# Edit by Edit: A Nanobody against a PqqD Family Chaperone

The target is a PqqD family peptide modification chaperone from Terriglobus albidus.

Target sequence: MFSAEGGSMSSDSMSPDSMSPDSMTPDSIPQMTPGYRLHPTQDVVLIPEGVLELSGPSRDILLEVDGRRTVREIVHNLAAKYEGADENEMLDDVVALLGRLAERGVLQG

Starting nanobody, numbered sequentially along the chain: EVQLVESGGGLVQPGGSLRLSCVGSGRHRLFPPYGWYRQAPGQEPEFLARIDYRGDTDYADSVKGRFTISRDLAKSTVYLQMDYLKPEDTAVYYCNADDTFFDLDAWGQGTQVTVSS

Modelled complex:
Amino acid sequence: MFSAEGGSMSSDSMSPDSMSPDSMTPDSIPQMTPGYRLHPTQDVVLIPEGVLELSGPSRDILLEVDGRRTVREIVHNLAAKYEGADENEMLDDVVALLGRLAERGVLQG
Amino acid sequence: EVQLVESGGGLVQPGGSLRLSCVGSGRHRLFPPYGWYRQAPGQEPEFLARIDYRGDTDYADSVKGRFTISRDLAKSTVYLQMDYLKPEDTAVYYCNADDTFFDLDAWGQGTQVTVSS
Repeated sequence: MFSAEGGSMSSDSMSPDSMSPDSMTPDSIPQMTPGYRLHPTQDVVLIPEGVLELSGPSRDILLEVDGRRTVREIVHNLAAKYEGADENEMLDDVVALLGRLAERGVLQG
Repeated sequence: EVQLVESGGGLVQPGGSLRLSCVGSGRHRLFPPYGWYRQAPGQEPEFLARIDYRGDTDYADSVKGRFTISRDLAKSTVYLQMDYLKPEDTAVYYCNADDTFFDLDAWGQGTQVTVSS
């Protein structure tokens, strides 16, 4: 998707829509929503309404989520498990993944 | 999005070996699984092998024991080692990265493998 701005709209006033306290960043400290639990062996999150299916690396990443470490610290540990993995590329993908999980209500933040 | 470029195809005698390479560039290169497929003229694409970010592999029965998929994360490259090649292996070989989470269904342009005496 092409995105080009000929001028900044944020230069004249504060934009409340650009301030989202729930936006996932490398310095965020993600935490599972209370009552949501990662399944012990399967790629699902147990929720009050049933299950929420996970895809890709989501389960491995959620196993590291503890409400105490930043996303950057989580990624540092994950990258150490995979020889040759680029930590910065992994960080970008993990931030996006955790952000989507937060939008689905799986994480607070 | 990831962009994929295959190389390593060519003409080889029956019983010979080739190693194909698939170099990824762009975003979302790490977590999506990668696969190799082939297509002979007038046929549907055939799945050959897949590798995920953990290194876990899966193979079609038709190539199990002769083909080996591997991955070098530092080089962003996936390989297909093909041994004991047969004329029936003649096809265009394609690399693919497919992941619903990242809305990814990326294919290379393909590389020709011809097994002929």

The structures below are computed models, and whether an edit strengthens, weakens or preserves binding is likewise judged by computation, not by measurement.

## 1. Phenylalanine 31 to leucine

Phe31 sits in the binder's CDR1, where its aromatic ring packs against the target's Pro57, Ile61, Met90, Asp93 and Val94. The edit replaces it with a smaller, non-aromatic side chain.

Per the model, binding after phenylalanine 31 to leucine, relative to the best design so far, moves neither up nor down, so the starting design stays in place. Leu31 keeps every one of those contacts except Ile61, and its backbone gains a hydrogen bond to the target's Asp93. Elsewhere, the binder's Arg27 forms a salt bridge with Asp92, while Phe101 loses its packing on Leu97. Leucine is still hydrophobic, which probably explains why this mostly greasy patch accepts it.

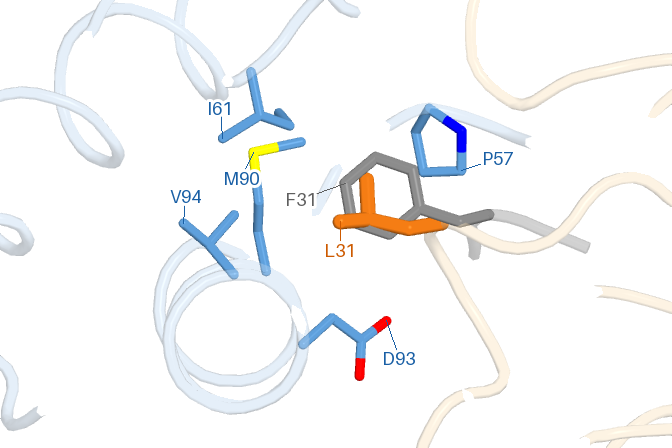
Close-up of phenylalanine 31 to leucine, with the old side chain gray, the new one orange, and the target's Pro57, Ile61, Met90, Asp93 and Val94 blue. Only one of the repeated predictions is pictured each time, with dashes for its possible hydrogen bonds; the description keeps to bonds found in a majority of the models.

## 2. Phenylalanine 31 to asparagine

The same CDR1 position is edited again, in the starting design. Phe31, with its contacts to Pro57, Ile61, Met90, Asp93 and Val94 of the target, gives way to a small polar amide.

Computed against the best design so far, phenylalanine 31 to asparagine is strongly negative for binding, and it is dropped. The model finds no binding arrangement it can trust, so there are no new contacts to interpret. A likely reason is that a polar side chain is a poor replacement for a hydrophobic one beside isoleucine, methionine and valine.

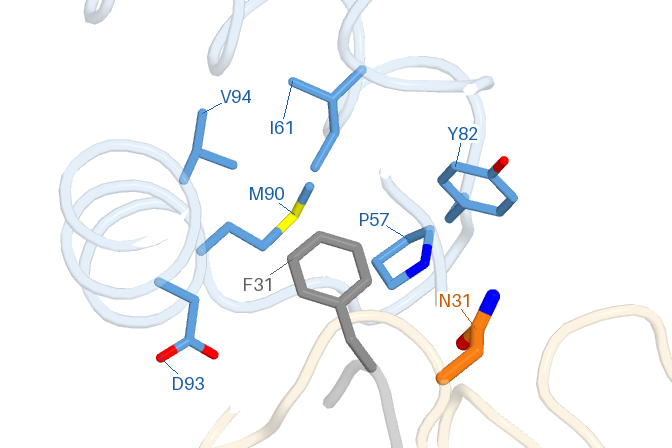
Close-up of phenylalanine 31 to asparagine, with the target's Pro57, Ile61, Tyr82, Met90, Asp93 and Val94.

## 3. Tyrosine 53 to leucine

Tyr53 lies in the binder's CDR2. It packs on the target's Pro57, Asp60 and Tyr82 and also hydrogen-bonds to Asp60. Leucine can offer hydrophobic contact but no side-chain hydrogen bond.

The predicted affinity of the tyrosine 53 to leucine variant, set against the best design so far, comes out even, and the starting design is kept. Leu53 still packs on Pro57 and Tyr82 but gives up Asp60. Nearby, Phe31 adds contact with Leu97, and Phe101 with Leu101 of the target. The retained hydrophobic contact may be enough to offset the lost hydrogen bond.

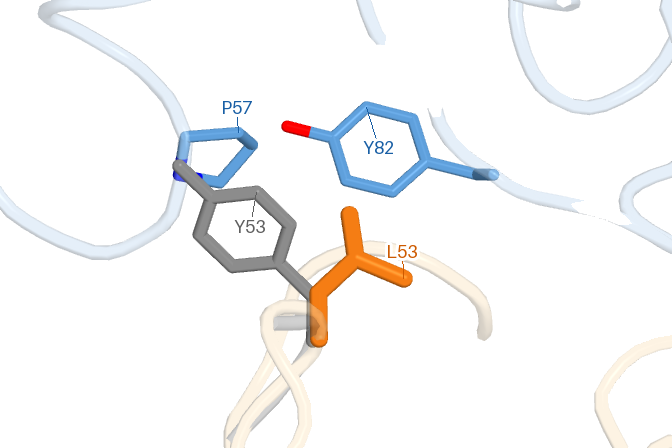
Close-up of tyrosine 53 to leucine, the old binder laid onto the new pose, with the target's Pro57 and Tyr82.

## 4. Phenylalanine 31 to methionine

Back at position 31 of the starting design, Phe31 and its packing on the target's Pro57, Ile61, Met90, Asp93 and Val94 are exchanged for methionine, a flexible hydrophobic side chain.

Binding-wise, the phenylalanine 31 to methionine variant is predicted to be essentially unchanged, and it is not carried forward. Met31 touches Ile61, Met90, Asp93 and Val94, losing only Pro57, and its backbone hydrogen-bonds to Asp93. As with leucine, the likely reason is that hydrophobic character is preserved; an aromatic ring does not appear essential.

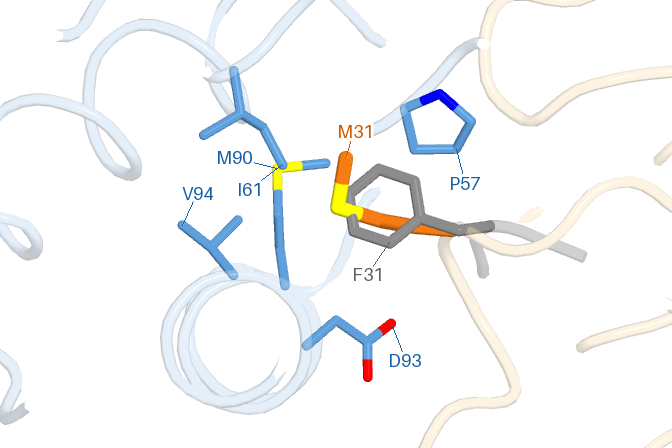
Close-up of phenylalanine 31 to methionine, with the target's Pro57, Ile61, Met90, Asp93 and Val94.

## 5. Leucine 30 to aspartate

Leu30, next door in CDR1, packs on the target's Met90 in the starting design. The edit puts a negative charge where there was a hydrophobic side chain.

With leucine 30 to aspartate in place, the target is predicted to be engaged far worse than by the best design so far, and the edit is discarded. No trustworthy pose emerges, so the contacts themselves cannot be compared. Aspartate loses the hydrophobic match to Met90 and brings negative charge to a neighborhood that already holds the target's Glu89 and Asp93, so repulsion is a reasonable suspicion.

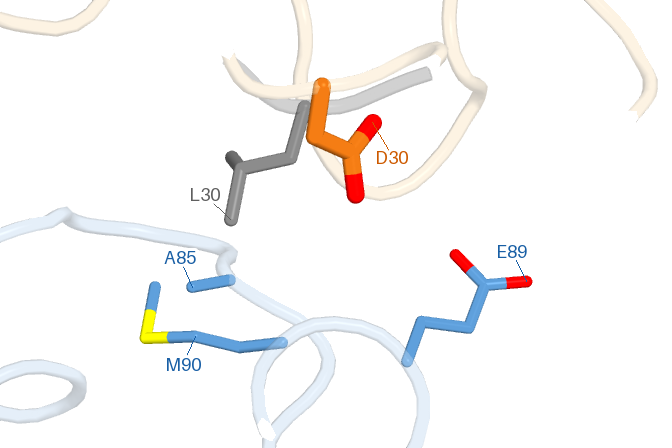
Close-up of leucine 30 to aspartate, with the target's Ala85, Glu89 and Met90.

## 6. Phenylalanine 101 to glutamate

Phe101 belongs to CDR3. In the starting design it packs on the target's Leu97 and Arg100, and its backbone hydrogen-bonds to Arg100. The edit swaps the ring for a negatively charged side chain.

Per the model, binding after phenylalanine 101 to glutamate, relative to the best design so far, moves upward, and this variant becomes the new best. Glu101 forms a salt bridge with Arg100 and a hydrogen bond to Ser55, while keeping the packing on Leu97 and the backbone hydrogen bond. Opposite charges probably make the difference: the target's arginine now has an acidic partner.

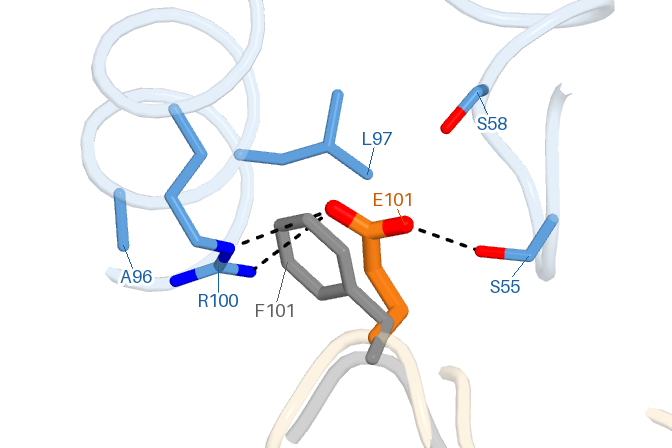
Close-up of phenylalanine 101 to glutamate, with the target's Ser55, Ser58, Ala96, Leu97 and Arg100.

## 7. Threonine 100 to serine

The Glu101 design is now the one being edited. Its neighbor Thr100, also in CDR3, has only a marginal contact with the target's Ser55. Serine is slightly smaller and equally polar.

Computed against the best design so far, threonine 100 to serine is flat for binding, and Thr100 stays. Ser100 makes no lasting contact with the target. A position that contributes so little contact plausibly has little to lose.

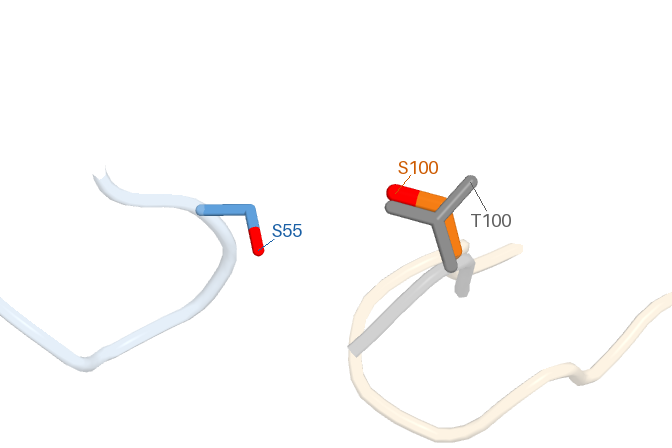
Close-up of threonine 100 to serine, with the target's Ser55.

## 8. Tyrosine 53 to tryptophan, with aspartate 99 to leucine

Two edits enter the Glu101 design together. In CDR2, Tyr53 packs on the target's Pro57 and Tyr82 and hydrogen-bonds to Asp60; it becomes the larger tryptophan. In CDR3, Asp99, which has no lasting contact with the target, becomes leucine.

The predicted affinity of the double variant, set against the best design so far, comes out behind, and neither edit is kept. Trp53 packs on Pro57, Asp60 and Tyr82, and Leu99 reaches Pro57. However, Glu101 loses both its salt bridge with Arg100 and its packing on Leu97, gaining a hydrogen bond to the backbone of Ser55. That lost charge pair may explain the decline, but the trial cannot say which edit is responsible.

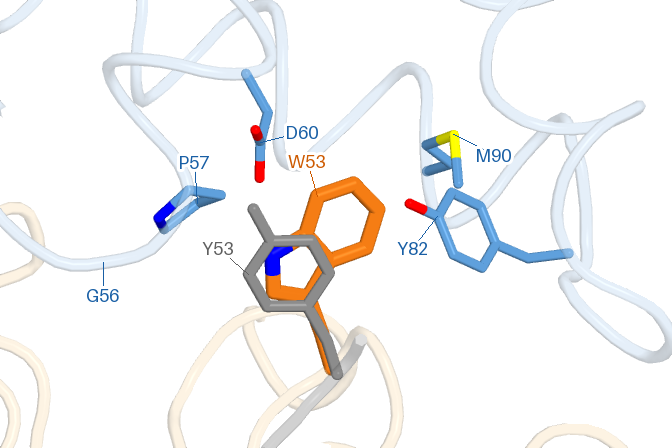
Close-up of tyrosine 53 to tryptophan from the double variant, with the target's Gly56, Pro57, Asp60, Tyr82 and Met90.

## 9. Arginine 29 to tyrosine

Arg29 in CDR1 of the Glu101 design forms a salt bridge with the target's Glu89, packs on it, and adds a backbone hydrogen bond to the same residue. Tyrosine is aromatic and uncharged.

Binding-wise, the arginine 29 to tyrosine variant is predicted to be impaired, so Arg29 remains. Tyr29 makes only slight contact with Asp93, and the salt bridge is gone. The binder's Arg27 does pair with Asp93, and Phe102 adds packing on Leu97, but His28 loses its hydrogen bond to Asp93. The simplest inference is that Glu89 favors a positively charged partner, which tyrosine cannot be.

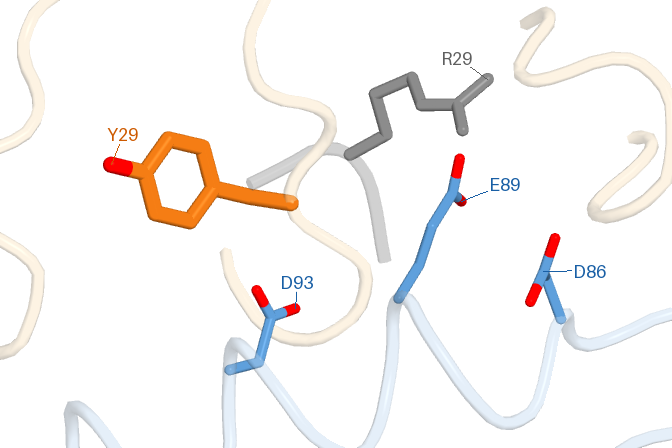
Close-up of arginine 29 to tyrosine, with the target's Asp86, Glu89 and Asp93.

## 10. Arginine 29 to lysine, with phenylalanine 31 to leucine

Two CDR1 edits are made together in the Glu101 design. Arg29, bound to the target's Glu89 as just described, becomes lysine, which is also positively charged. Phe31, packed on Pro57, Ile61, Met90, Asp93 and Val94, becomes leucine.

With both edits in place, the target is predicted to be engaged better than by the best design so far, and the pair is carried forward. Lys29 keeps the salt bridge with Glu89. Leu31 packs on Pro57, Ile61, Asp93 and Val94, with a backbone hydrogen bond to Asp93, and Arg27 gains a salt bridge with Asp92. Glu101 loses its hydrogen bond to Ser55. Keeping the charge at 29 and the hydrophobic character at 31 fits the result, though the gain belongs to the pair: leucine 31 alone, in the starting design, was predicted neutral.

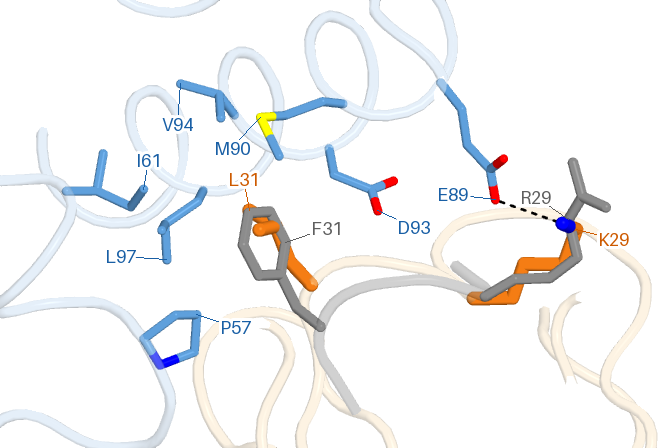
Close-up of phenylalanine 31 to leucine and arginine 29 to lysine, with the target's Pro57, Ile61, Glu89, Met90, Asp93, Val94 and Leu97.

## 11. Aspartate 99 to leucine

The design now carries Lys29, Leu31 and Glu101. Asp99 in CDR3 only grazes the target's Ser55, Gly56 and Pro57. This time its change to leucine is made alone.

Per the model, binding after aspartate 99 to leucine, relative to the best design so far, moves upward, and Leu99 is adopted. It packs on Pro57, while His28 gains a hydrogen bond to Asp92 and Leu31 gains contact with Leu97. There are costs: Tyr53 loses its hydrogen bond to Asp60, and the binder's Asp52 now lies near that like-charged residue. A hydrophobic side chain probably suits Pro57 better than a charged one.

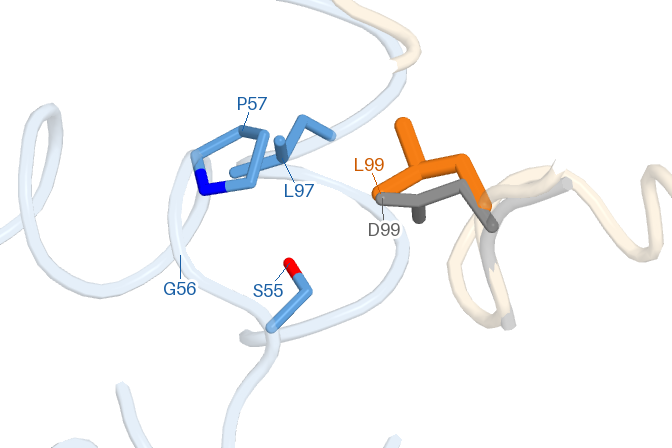
Close-up of aspartate 99 to leucine, with the target's Ser55, Gly56, Pro57 and Leu97.

## 12. Arginine 54 to threonine

In the Leu99 design, Arg54 of CDR2 forms a salt bridge with the target's Asp60 and packs on Asp60 and Tyr82. Threonine is shorter and uncharged.

Computed against the best design so far, arginine 54 to threonine is flat for binding, and Arg54 is retained. Thr54 still packs on Tyr82 but has no contact with Asp60. The remaining contact may be sufficient here, with the salt bridge adding little in the model.

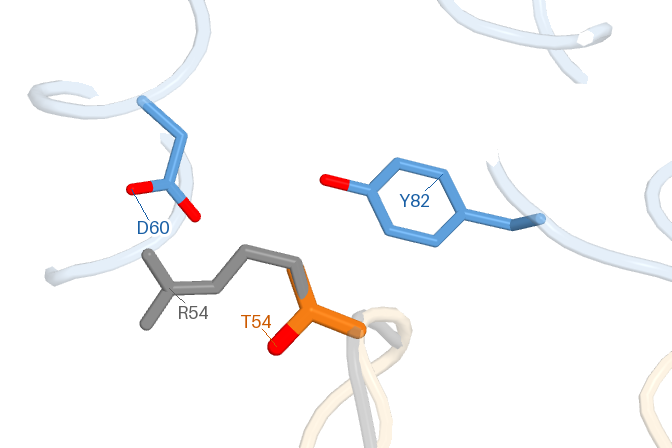
Close-up of arginine 54 to threonine, with the target's Asp60 and Tyr82.

## 13. Aspartate 103 to tryptophan

Asp103, in CDR3 of the Leu99 design, forms a salt bridge with the target's Arg100. The edit trades its negative charge for a large aromatic ring.

The predicted affinity of the aspartate 103 to tryptophan variant, set against the best design so far, comes out far behind, and Asp103 stays. Trp103 packs on Arg100 but cannot form the salt bridge. Farther away, His28 loses its contacts with Asp92 and Asp93, and Leu31 its contact with Leu97. Losing the charge pair is a likely contributor.

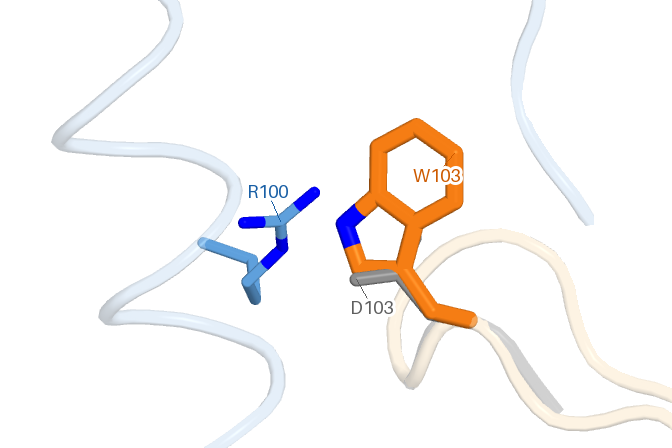
Close-up of aspartate 103 to tryptophan, with the target's Arg100.

## 14. Leucine 31 to asparagine

Leu31 in the current best design packs on the target's Asp93, Val94 and Leu97, and its backbone hydrogen-bonds to Asp93. Asparagine is similar in size but polar.

Binding-wise, the leucine 31 to asparagine variant is predicted to be severely impaired, and Leu31 is kept. Again the model settles on no reliable pose. Since size changes little, the loss of hydrophobic character is the likelier cause.

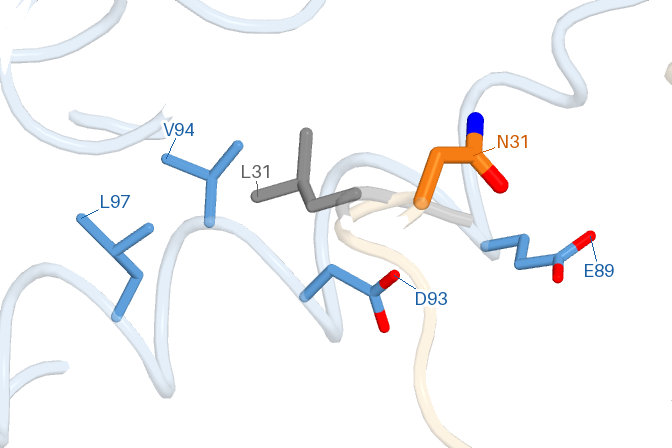
Close-up of leucine 31 to asparagine, the variant laid onto the earlier design's pose, with the target's Glu89, Asp93, Val94 and Leu97.

## 15. Arginine 54 to serine, with aspartate 58 to threonine

Both edits fall in CDR2. Arg54 pairs with the target's Asp60 and packs on Asp60 and Tyr82; it becomes serine. Asp58, which has no lasting target contact, becomes threonine.

With both edits in place, the target is predicted to be engaged far worse than by the best design so far, and both are rejected. Neither Ser54 nor Thr58 contacts the target steadily. His28 loses its contacts with Asp92 and Asp93, and Leu31 its backbone hydrogen bond. Losing all contact at 54 may matter, but the contacts do not fully account for so large a drop, nor do they separate the two edits.

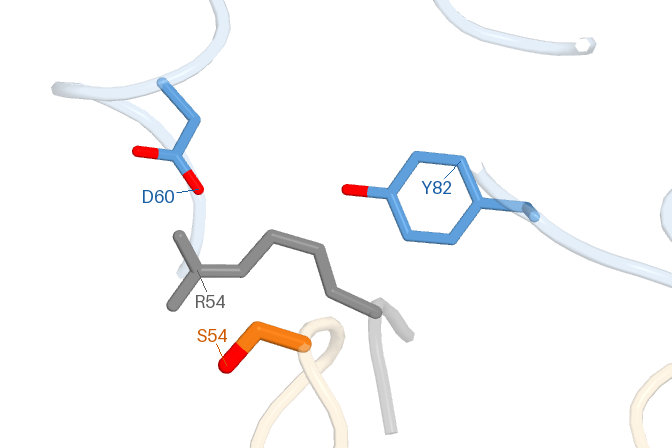
Close-up of arginine 54 to serine from the double variant, with the target's Asp60 and Tyr82.

## 16. Leucine 30 to isoleucine, with phenylalanine 102 to leucine

In CDR1, Leu30 packs on the target's Glu89 and Met90 and makes a backbone hydrogen bond to Asp93; it becomes isoleucine. In CDR3, Phe102 packs on Asp93, Ala96 and Leu97; it becomes leucine.

Per the model, binding after this pair of edits, relative to the best design so far, moves downward, so neither is carried forward. Ile30 reproduces all the contacts of Leu30. Leu102 keeps Ala96 and Leu97 but loses Asp93, and Glu101 loses its backbone hydrogen bond to Arg100. The smaller side chain at 102 may be part of the cause, but the edits are not tested apart.

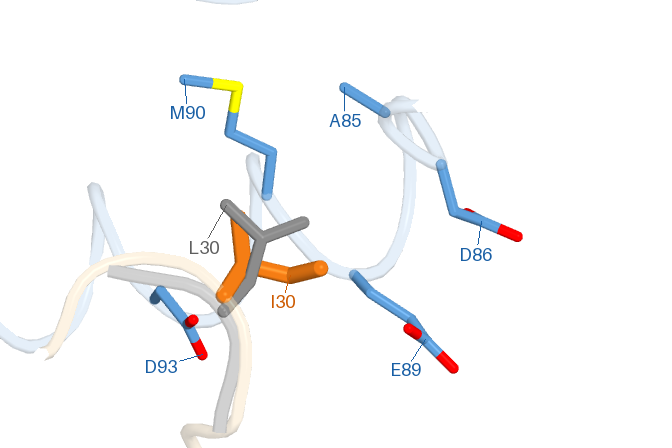
Close-up of leucine 30 to isoleucine from the double variant, with the target's Ala85, Asp86, Glu89, Met90 and Asp93.

## 17. Tyrosine 53 to glycine

Tyr53 in the current best design packs on the target's Pro57, Tyr82 and Met90. Glycine removes the side chain altogether.

Computed against the best design so far, tyrosine 53 to glycine is negative for binding, and Tyr53 remains. Gly53 has only faint contact with Lys81 and Tyr82, and His28 loses its contacts with Asp92 and Asp93. Leu73 gains packing on Tyr82, apparently too little to compensate. The probable reason is simply the lost packing.

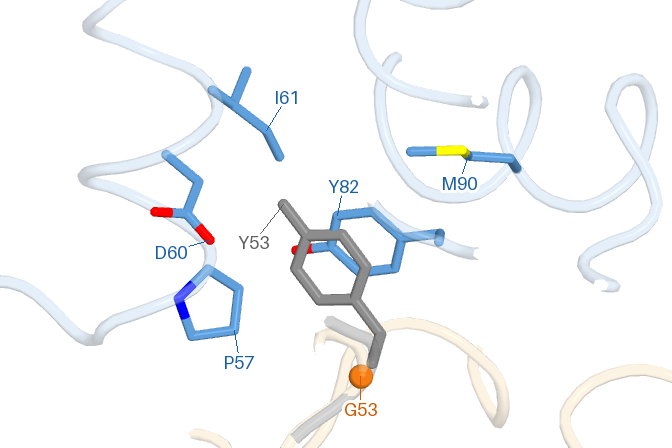
Close-up of tyrosine 53 to glycine, with the target's Pro57, Asp60, Ile61, Tyr82 and Met90.

## 18. Lysine 29 to arginine, with tyrosine 53 to histidine

Lys29, in its salt bridge with the target's Glu89, returns to arginine. At the same time Tyr53, packed on Pro57, Tyr82 and Met90, becomes histidine, a smaller and more polar ring.

The predicted affinity of this double variant, set against the best design so far, comes out far behind, and the design is left as it was. Yet Arg29 keeps the salt bridge, and His53 packs on Gly56, Pro57, Asp60 and Tyr82 and hydrogen-bonds to Asp60. Contact with Met90 is lost, as is Arg54's packing on Asp60 and Tyr82. These changes do not convincingly explain the size of the drop.

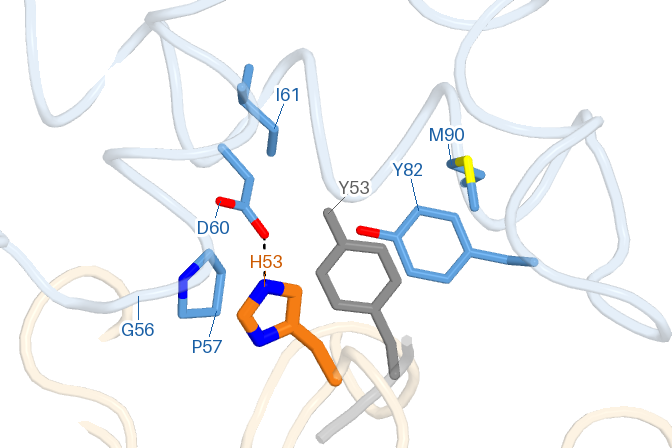
Close-up of tyrosine 53 to histidine from the double variant, with the target's Gly56, Pro57, Asp60, Ile61, Tyr82 and Met90.

## 19. Leucine 30 to asparagine, with arginine 54 to aspartate

Leu30, packed on the target's Glu89 and Met90 with a backbone hydrogen bond to Asp93, becomes polar asparagine. Arg54, paired with Asp60 and packed on Asp60 and Tyr82, becomes aspartate, reversing its charge.

Binding-wise, the double variant is predicted to be impaired, and neither edit is kept. Asn30 hydrogen-bonds to Glu89 but loses Met90. Asp54 still packs on Tyr82 but now sits near the like-charged Asp60. Lost hydrophobic contact and charge repulsion could both contribute; their shares are unknown.

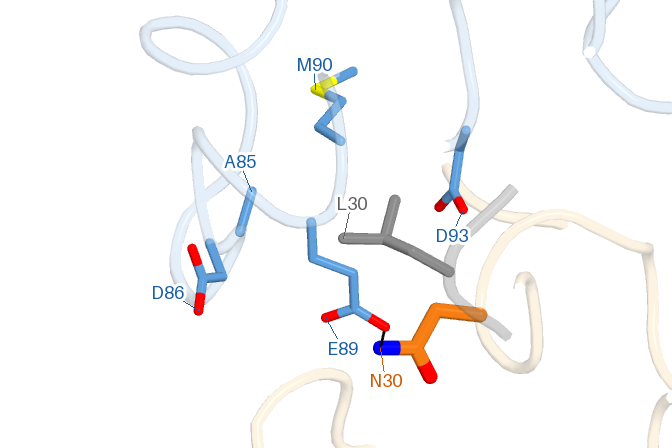
Close-up of leucine 30 to asparagine from the double variant, with the target's Ala85, Asp86, Glu89, Met90 and Asp93.

## The final design

The overall best is the variant from trial 11, with Lys29, Leu31, Leu99 and Glu101. It is predicted to bind far better than the starting design.

Final sequence: EVQLVESGGGLVQPGGSLRLSCVGSGRHKLLPPYGWYRQAPGQEPEFLARIDYRGDTDYADSVKGRFTISRDLAKSTVYLQMDYLKPEDTAVYYCNADLTEFDLDAWGQGTQVTVSS

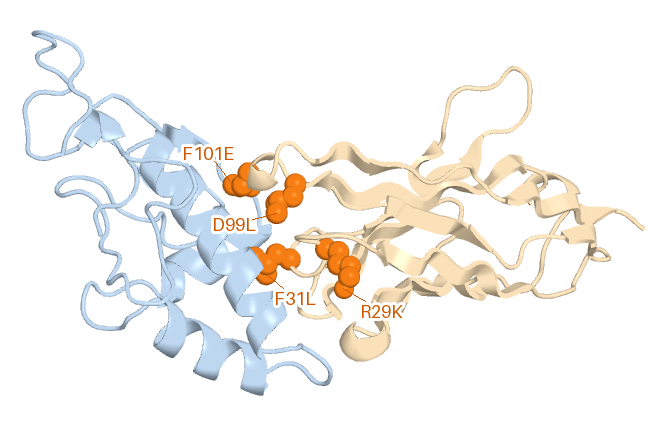
The whole final complex, with the target pale blue, the binder pale orange, and the side chains that differ from the start shown as orange spheres.

## What this target wants from a binder

The predictions favor a binder that matches charge with opposite charge around a hydrophobic center. Position 31 wants a hydrophobic side chain: phenylalanine, leucine and methionine are predicted equivalent in the starting design, while asparagine fails badly in two backgrounds. Position 30 also appears to want one. Aspartate there is strongly unfavorable, but the isoleucine and asparagine results are clouded by accompanying edits.

Position 29 should carry a positive charge to meet the target's Glu89. Lysine serves in the final design, though its advantage over arginine is never isolated. In CDR3, acidic side chains at 101 and 103 suit the target's Arg100, and leucine at 99 suits Pro57.

Position 53 needs a side chain that packs. Tyrosine works, leucine matches it in the starting design, and glycine is worse; tryptophan and histidine are tried only alongside other edits. Position 54 tolerates threonine, but serine and aspartate appear only in losing pairs, so arginine remains a sensible choice. Position 100 seems to matter little, at least for threonine and serine.

What to avoid, then, is polarity at 31, negative charge at 30, loss of the positive charge at 29, loss of the acid at 103, and an empty position 53. Where edits were made together, the lesson stays provisional until each is tried alone.